Student: The target is HTH-type transcriptional regulator/antitoxin HigA, from Alphaproteobacteria.

Target sequence: MKPIRTEADYDAAMEEVATLWGARSGTPKGDRLDVLATLIDVYEAKHHAMDAPDPIEAIKFRMEQQGMTRKDLEDIIGTRTRIAEVFNRKRGLSIDMIRRLHDRLGISAEVLIRPSRKEAA

Starting antibody Fv, each chain numbered sequentially: VH: QVQLQQSGAELVRPGASVTLSCKASGYTLTVYFVHWVKQTPVHGLEWIGTIFLKKGITAYNQKFKGKAILTAGKSSSTAYMELRSLTSEDSAVYYCTGYYYGPTYWGQGTLVTVSA VL: DVVMTQTPLSLPVSLGDQASISCRSSQSLPPSSILNSLHWYLQKPGQSPNLLIYKASNRASGVPDRFSGSGSGTDFTLKISRVEAEDLGVYFCSQSSLALITFGGGTKLEIK

Backbone model:
């Protein structure tokens, strides 16, 4: 049983979970399913799945997938200060920002126009 | 970021069948699992079944075996649920929910009304 | 089959009150994983359910910190430290993330 380090590893793990579903605890297949579930849980914790649309979380997710840094957003959002304000949810996305985010990161415009949820600090 | 788009409301007659769809939309990402859930005032939320889209592997709630048939579309981005031999007890809102890197996204729901 | 029992069925509150909702499973749930996860959802009027808490105690992205989940084994609790108007709706617990999913009967949070 190998660690899950890449998206290809994760895809294979999820496929294997589907083939093992229903395996009883204490059997070789059930034990394998339990170990696999633990590995998947660790991998998913690093990627923080989004259960409700949020423009800022969508941007962060696509950046991680593409290996981007905040510096790479300067051509898309603007200055470092502007980027920080957007990520801190102190500034909304302009139409031009939404277009560039859609074109460059492939994020749905419908997601980008939604109100950004504020986190209680 | 995955969003699930469900097909529109259905008004159908008893004894007919209907097929509902649930399309994962979001860039190039694929939803791994789609769950179908029935909601009525009497029974609340009931899990119908789950499909692993990539391979079409299914698991069903025993209550819904024979009533519901889950399939995956050719692109592995769309899930379908056929409801067979409809009766008034099948009138409900039906949700699809998806699993992608953690707990799920929900579609907007499809109202099915079975009326003579 | 794992049966999830929620209490209370209806919870009338005043704005700013603390609220507490219970979910009990018919079988002990092992530590949360993709297999046997306990989750909490809120369904606002006219909307689909939205995830609040996953794996018993983890807030979903964007969920305010006034929501907290706790519990293990058979007994799980969702707490709201200060109820706001946007918190109204029906709260559901569920167990499992993939298959053999079961839901609690729901708790309607409403303003007095």
């Amino acid at each position: 049983m190998k660690p899950i380090r890449t998206e290809a590893d994760y895809d294979a793990a999820m496929e294997e979970v589907a083939t093992l579903w229903g395996a009883r605890s204490g059997t070789p297949k059930g034990d394998r399913l339990d170990v696999l579930a633990t590995l998947i849980d660790v991998y998913e914790a690093k990627h923080h799945a989004m259960d409700a649309p949020d423009p800022i979380e969508a941007i962060k997710f696509r950046m991680e997938q593409q290996g981007m840094t905040r510096k790479d957003l300067e051509d898309i959002i603007g200055t470092r200060t502007r980027i920080a304000e957007v990520f801190n949810r102190k500034r909304g996305l302009s139409i031009d920002m939404i277009r560039r985010l859609h074109d460059r990161l492939g994020i749905s415009a419908e997601v980008l126009i939604r109100p950004s949820r504020k986190e209680a600090a | 970021q995955v969003q699930l788009q469900q097909s529109g409301a259905e008004l159908v007659r008893p004894g007919a069948s209907v097929t509902l769809s649930c399309k994962a939309s979001g860039y190039t990402l694929t939803v791994y699992f789609v769950h179908w859930v029935k909601q009525t005032p009497v029974h609340g939320l009931e899990w119908i079944g789950t499909i692993f889209l990539k391979k079409g592997i299914t698991a069903y709630n025993q209550k819904f075996k024979g009533k519901a048939i889950l399939t995956a579309g050719k692109s592995s981005s769309t899930a379908y649920m056929e409801l067979r031999s409809l009766t008034s007890e099948d009138s409900a809102v039906y949700y699809c929910t998806g699993y992608y890197y953690g707990p799920t996204y929900w579609g907007q729901g499809t109202l099915v009304t079975v009326s003579a | 089959d794992v049966v999830m029992t929620q209490t209370p069925l209806s919870l009338p509150v005043s704005l700013g009150d603390q609220a507490s909702i219970s979910c009990r499973s018919s079988q002990s749930l092992p530590p949360s994983s993709i297999l046997n996860s306990l989750h909490w959802y809120l369904q606002k009027p006219g909307q689909s359910p939205n995830l609040l808490i996953y794996k018993a105690s983890n807030r979903a992205s964007g969920v305010p910190d006034r929501f907290s989940g706790s519990g293990s084994g058979t007994d799980f609790t969702l707490k709201i430290s200060r109820v706001e108007a946007e918190d109204l709706g029906v709260y559901f617990c569920s167990q499992s993330s993939l298959a053999l999913i079961t839901f609690g009967g729901g708790t309607k949070l409403e303003i007095k």

Tutor: Every structure and outcome here is computed, not measured.

Student: The first trial edits VH: Y to F at position 27, Y to E at 32, F to L at 52 and Y to R at 99. What happens?

Tutor: Predicted affinity falls, so the start remains the reference. VH E32 loses the tyrosine's contacts with target Y10, D11 and M14, perhaps repelled by D11. VH L52 and R99 also let go of M14, and the hydrogen bond from VH 99 to target E44 disappears.

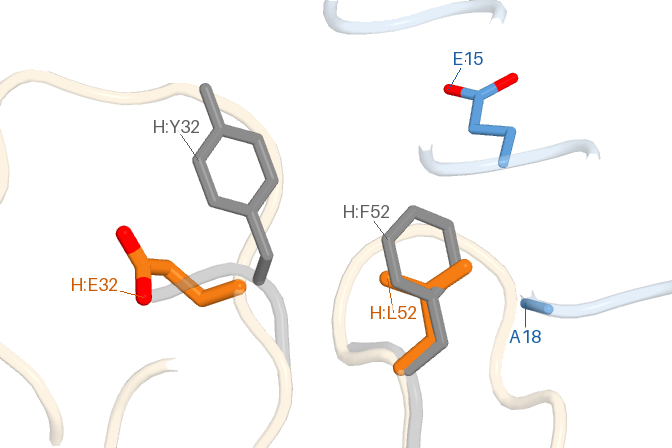
VH F to L at position 52 and Y to E at 32 near target E15 and A18, with old side chains gray, new ones orange and target residues blue. The close-ups each come from a single predicted structure, whose polar contacts are dashed; some don't hold up in repeat predictions, and the text doesn't count them.

Student: What about VH L to Y at position 29 and G to Y at 102, with VL L to W at 35 and A to I at 99?

Tutor: That is inferior by the score. VL W35 trades nonpolar contact with target L33 and A37 for a hydrogen bond to D34. The binder shifts, and VH Y99 stops nestling against target M14 and E44. The added bulk may be hard to accommodate.

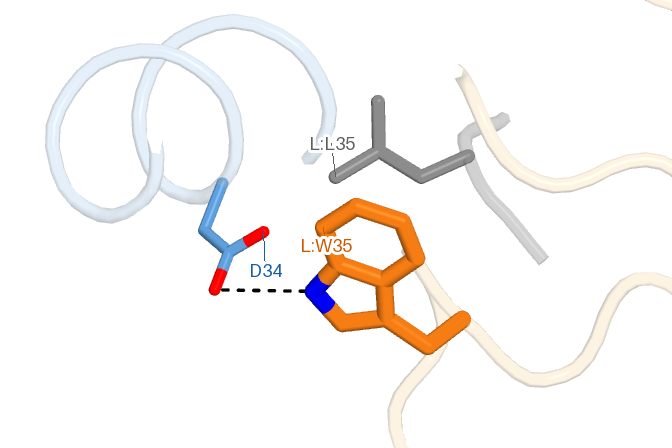
VL L to W at position 35, beside target D34.

Student: And VH Y to Q at positions 27 and 100, with VL L to I at 35?

Tutor: Predicted affinity is about unchanged, and the reference stays. VL I35 covers target L33 and A37 as leucine does. VH Q100 gains hydrogen bonds to target Y10 and E44, possibly offsetting VH Y99's lost hold on M14 and E44.

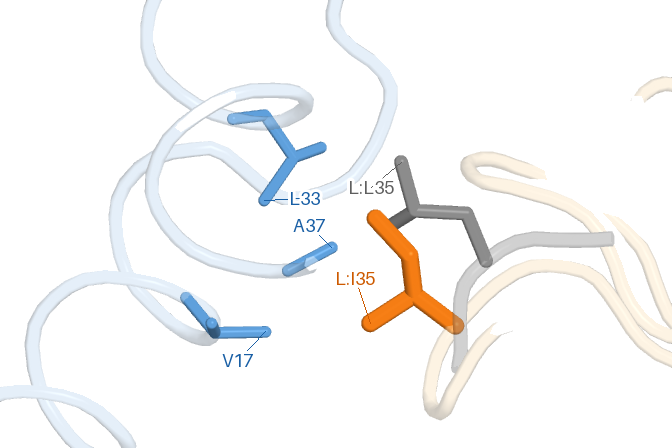
VL L to I at position 35, with target V17, L33 and A37.

Student: Next is VH L to S at position 29 and I to N at 57.

Tutor: Predicted affinity rises, and this becomes the reference. In CDR-H2, isoleucine only rests against target A18, whereas asparagine's amide also hydrogen-bonds to that backbone and reaches W21. VH S29 makes no steady contact, but the pose moves, so either edit could contribute.

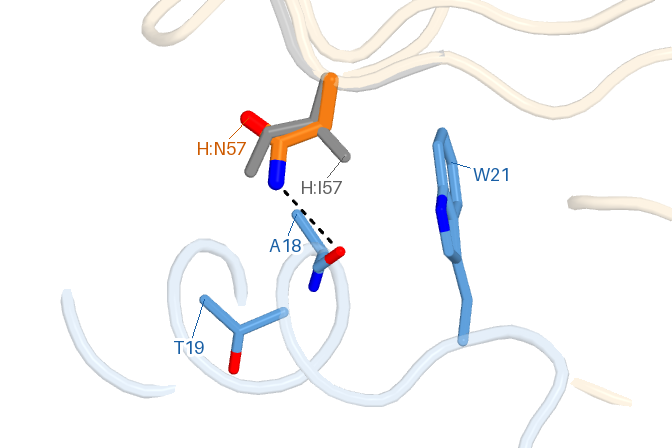
VH I to N at position 57, near target A18, T19 and W21.

Student: How about these in CDR-H3 of VH: Y to S at position 99, Y to K at 101, G to S at 102 and Y to E at 105?

Tutor: The design is far inferior by the score. VH S99 loses target M14 and E44. VH K101 forms salt bridges with target E7 and D51 but gives up the tyrosine's contacts with E44, H47 and H48. Charge pairing seems a poor substitute for these rings.

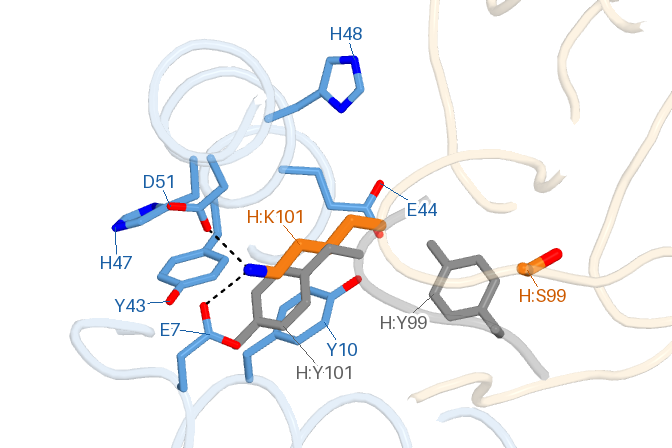
VH Y to K at position 101 and Y to S at 99, with target E7, Y10, E44 and H47.

Student: What of VH V to A at position 31 and K to T at 55?

Tutor: Predicted affinity falls sharply. VH A31 reaches target M14, but the binder shifts and VH Y32 no longer lies against Y10, D11 and M14. Position 55 only grazes target E15 either way, so the cost may come from the rearranged CDR-H1.

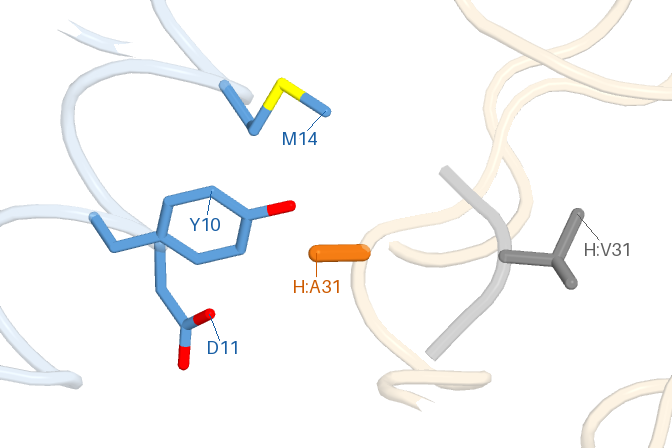
VH V to A at position 31, near target Y10, D11 and M14.

Student: Take VH Y to L at position 32, N to T at 57 and G to A at 102.

Tutor: By the score it is far inferior, with no reliable placement on the target. Leucine cannot make VH Y32's hydrogen bond to target D11, and threonine may not reach the A18 backbone, but there are no new contacts to check.

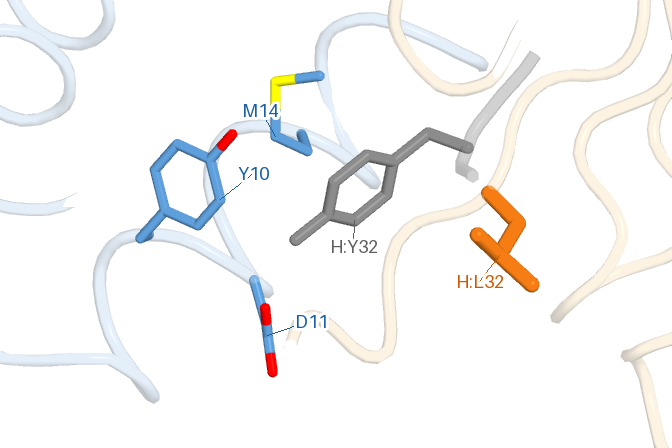
VH Y to L at position 32, with target Y10, D11 and M14.

Student: Now VH K to T at position 55, with VL P to G at 31 and A to P at 99?

Tutor: This is superior by the score and becomes the reference. VL P99 meets target W21, which alanine no longer touches; proline rings often sit well against aromatic ones. VH T55 settles against target E15, while VL G31 has no steady contact. The threonine also appears in an inferior design, so its companions matter.

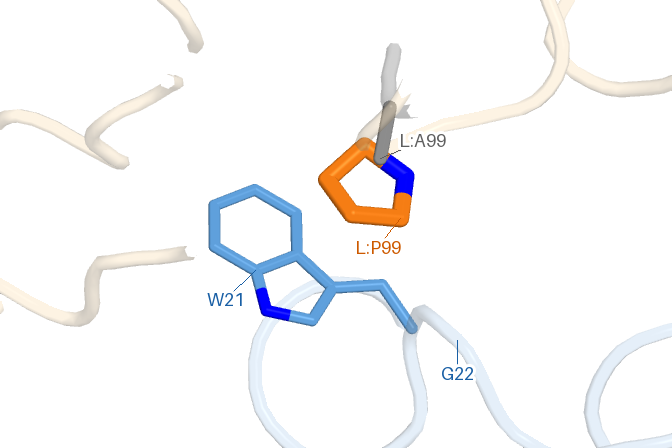
VL A to P at position 99, beside target W21 and G22.

Student: What follows from VH G to L at position 102 and VL S to K at 33?

Tutor: A large fall in predicted affinity. VL S33 hydrogen-bonds to target D41 and E44; lysine keeps neither, despite its complementary charge. VH L102 finds target M50, while VH Y99 loses M14 and its bond to E44. Either larger side chain might displace the binder.

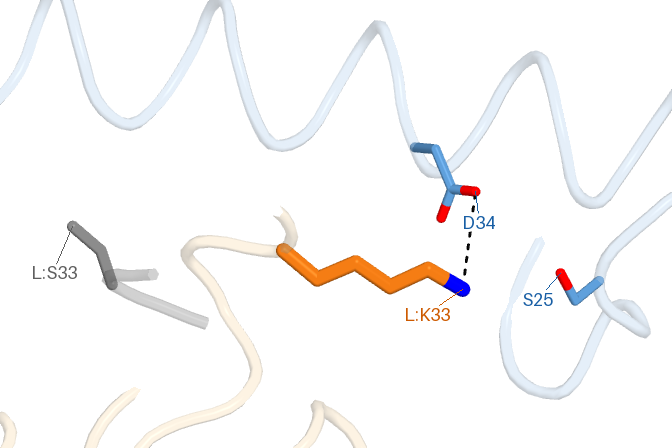
VL S to K at position 33, with target S25 and D34.

Student: Consider VH T to S at position 28, V to A at 31 and Y to R at 100, plus VL L to I at 29.

Tutor: Predicted affinity rises, making this the reference. Where tyrosine has no steady partner, VH R100 forms salt bridges with target E7 and D11 and lies along Y10, a natural fit for an acidic helix face. VH S28 bonds to E7, while VH S29 and A31 engage D11. VH Y32 withdraws, and VL I29 stays clear. No edit earns the credit alone.

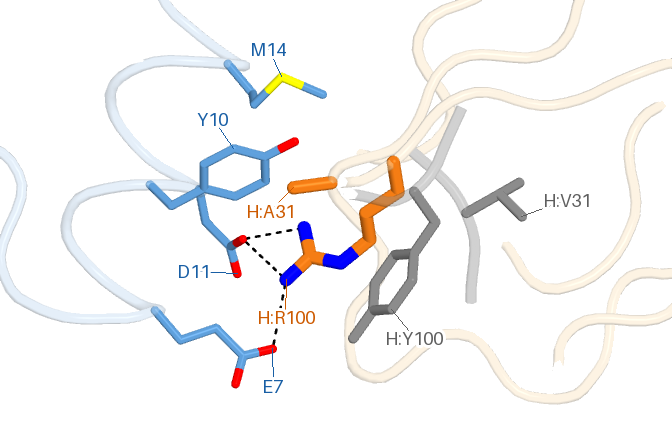
VH Y to R at position 100 and V to A at 31, with target E7, Y10, D11 and M14.

Student: Then VH F to R at position 52, R to Y at 100 and Y to S at 101, with VL S to H at 33?

Tutor: Predicted affinity falls steeply, and the complex has no trustworthy arrangement. The edits remove VH F52's ring from target M14 and A18, VH R100's charge from E7 and D11, and VH Y101's ring from Y10, Y43 and H47. Their separate costs are unknown.

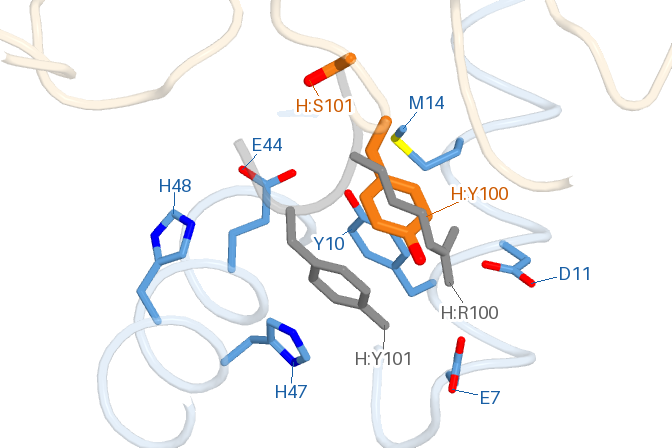
VH Y to S at position 101 and R to Y at 100, laid onto the earlier pose near target E7, Y10, D11 and H47.

Student: How do VH F to L at position 33 and G to S at 102 fare with VL S to N at 61?

Tutor: They are far inferior by the score. VH L33 keeps target W21 but loses M14 and A18, suggesting that phenylalanine's breadth helps span this patch. VL N61 gains contact with target P53 and A58, but CDR-H1 loses its bonds to E7 and D11.

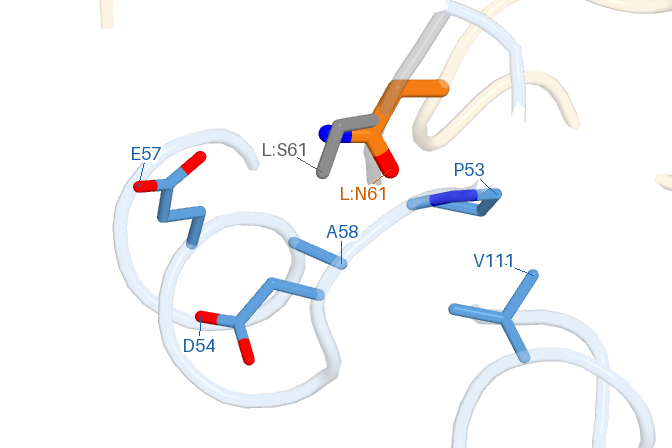
VL S to N at position 61, near target P53, E57 and A58.

Student: And VH Y to H at position 99, Y to R at 101 and Y to V at 105, with VL S to K at 61?

Tutor: Predicted affinity falls. VH H99 holds neither target M14 nor E44. VH R101 pairs with E44 but abandons Y10, Y43, H47 and H48. VH Y32 returns to target D11, apparently without making up the loss.

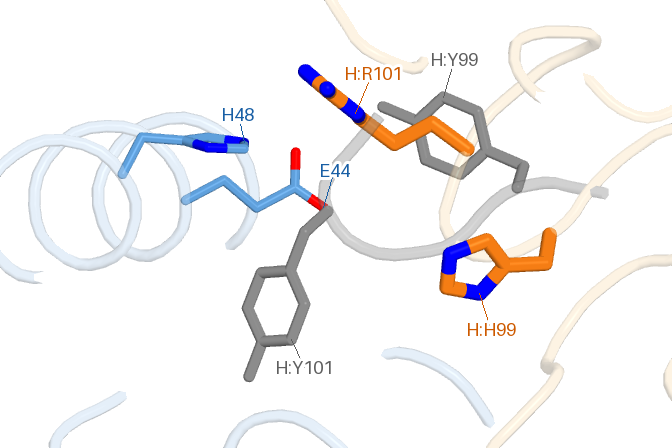
VH Y to R at position 101 and Y to H at 99, with target E44 and H48.

Student: What about VH Y to L at position 32 and G to S at 102?

Tutor: The score is about level, so the reference stands. VH Y32 is already off the target, which probably explains why leucine is tolerated. VH S102 merely brushes target H48, so that serine alone seems unlikely to explain the earlier falls.

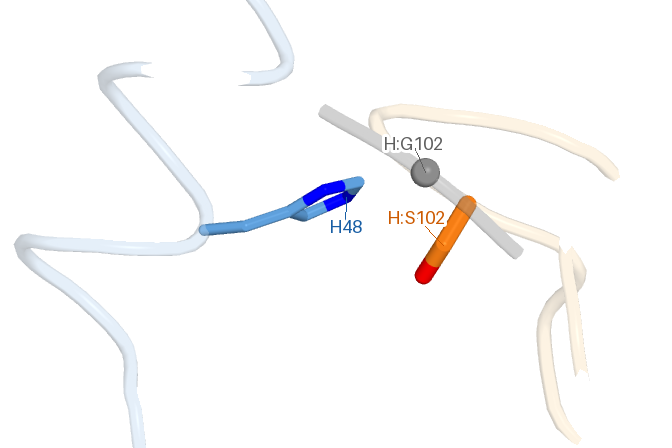
VH G to S at position 102, beside target H48.

Student: Next, VH S to P at position 29, A to G at 31 and Y to D at 101.

Tutor: That is far inferior by the score. VH P29 and G31 both lose target D11. VH D101 bonds to target Y10 and H47, but replaces an aromatic surface with a negative charge near E44, where repulsion is likely.

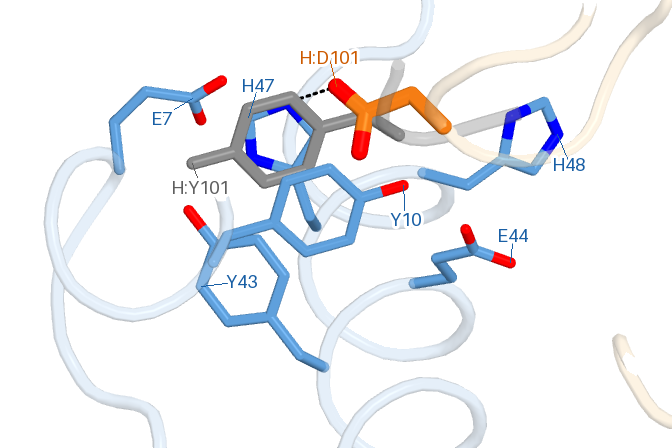
VH Y to D at position 101, among target Y10, Y43, E44 and H47.

Student: What about VH S to N at position 28 and G to T at 102, with VL I to R at 34?

Tutor: Predicted affinity falls a long way. VL I34 sits against target A37 and bonds through its backbone to D41; arginine does neither, perhaps suiting that nonpolar spot poorly. VH N28 loses target E7, and VH Y99 leaves M14 and E44 as the binder shifts.

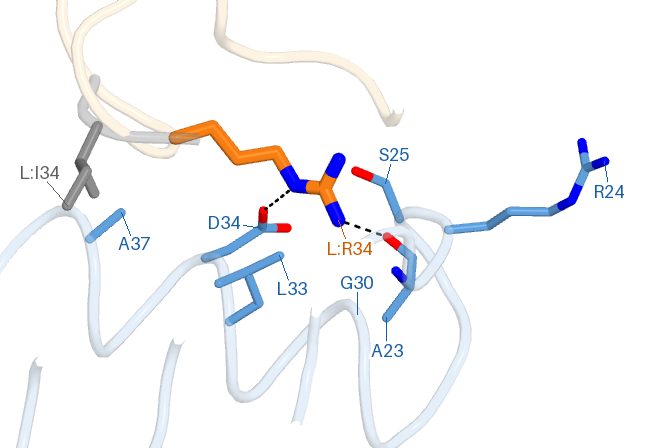
VL I to R at position 34, with target L33, D34 and A37.

Student: And VH F to H at position 52 with VL K to Y at 55?

Tutor: It is far inferior by the score. The more polar VH H52 keeps target E15 and A18 but loses M14. VL Y55 only skims target D41 and E44, and lacks lysine's favorable charge. VH hydrogen bonds to target E7, D11 and E44 also disappear.

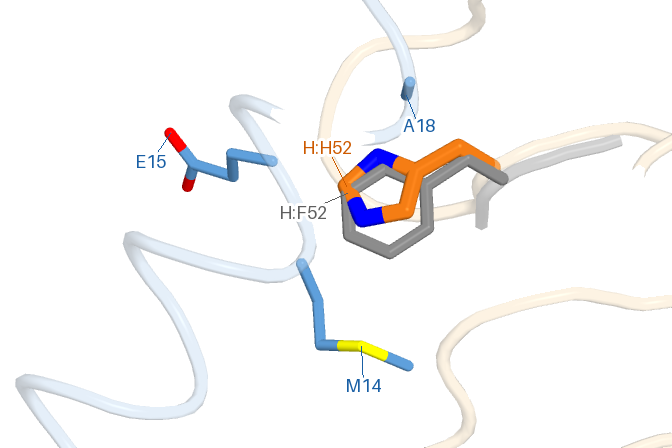
VH F to H at position 52, near target M14, E15 and A18.

Student: Which design is best overall?

Tutor: The reference from the tenth trial, with predicted affinity far above the start and a confidently modelled interface. It carries VH S28, S29, A31, T55, N57 and R100, and VL I29, G31 and P99.

Final sequence: VH: QVQLQQSGAELVRPGASVTLSCKASGYSSTAYFVHWVKQTPVHGLEWIGTIFLKTGNTAYNQKFKGKAILTAGKSSSTAYMELRSLTSEDSAVYYCTGYRYGPTYWGQGTLVTVSA VL: DVVMTQTPLSLPVSLGDQASISCRSSQSIPGSSILNSLHWYLQKPGQSPNLLIYKASNRASGVPDRFSGSGSGTDFTLKISRVEAEDLGVYFCSQSSLPLITFGGGTKLEIK

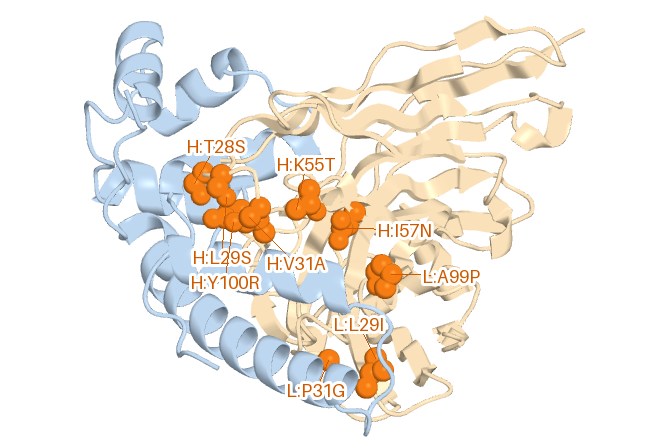
The whole final complex, with the target pale blue, the binder pale orange and side chains that differ from the start as orange spheres.

Student: What does this target want from a binder?

Tutor: The predictions favor nonpolar cover for target M14, A18 and W21, from VH F33 and F52 and VL P99, with VH N57 bonding to the A18 backbone. They favor tyrosine at VH 99, bridging target M14 and E44, and at VH 101, against Y10, Y43 and H47. Target E7 and D11 suit arginine at VH 100 and small hydrogen-bonding residues at VH 28 and 29. Target L33 and A37 suit aliphatic side chains at VL 34 and 35.

They disfavor replacing those aromatic rings, even for new salt bridges, placing an acid near target E44, and putting anything larger than serine at VH 102. Since the edits come in groups, each preference is an inference.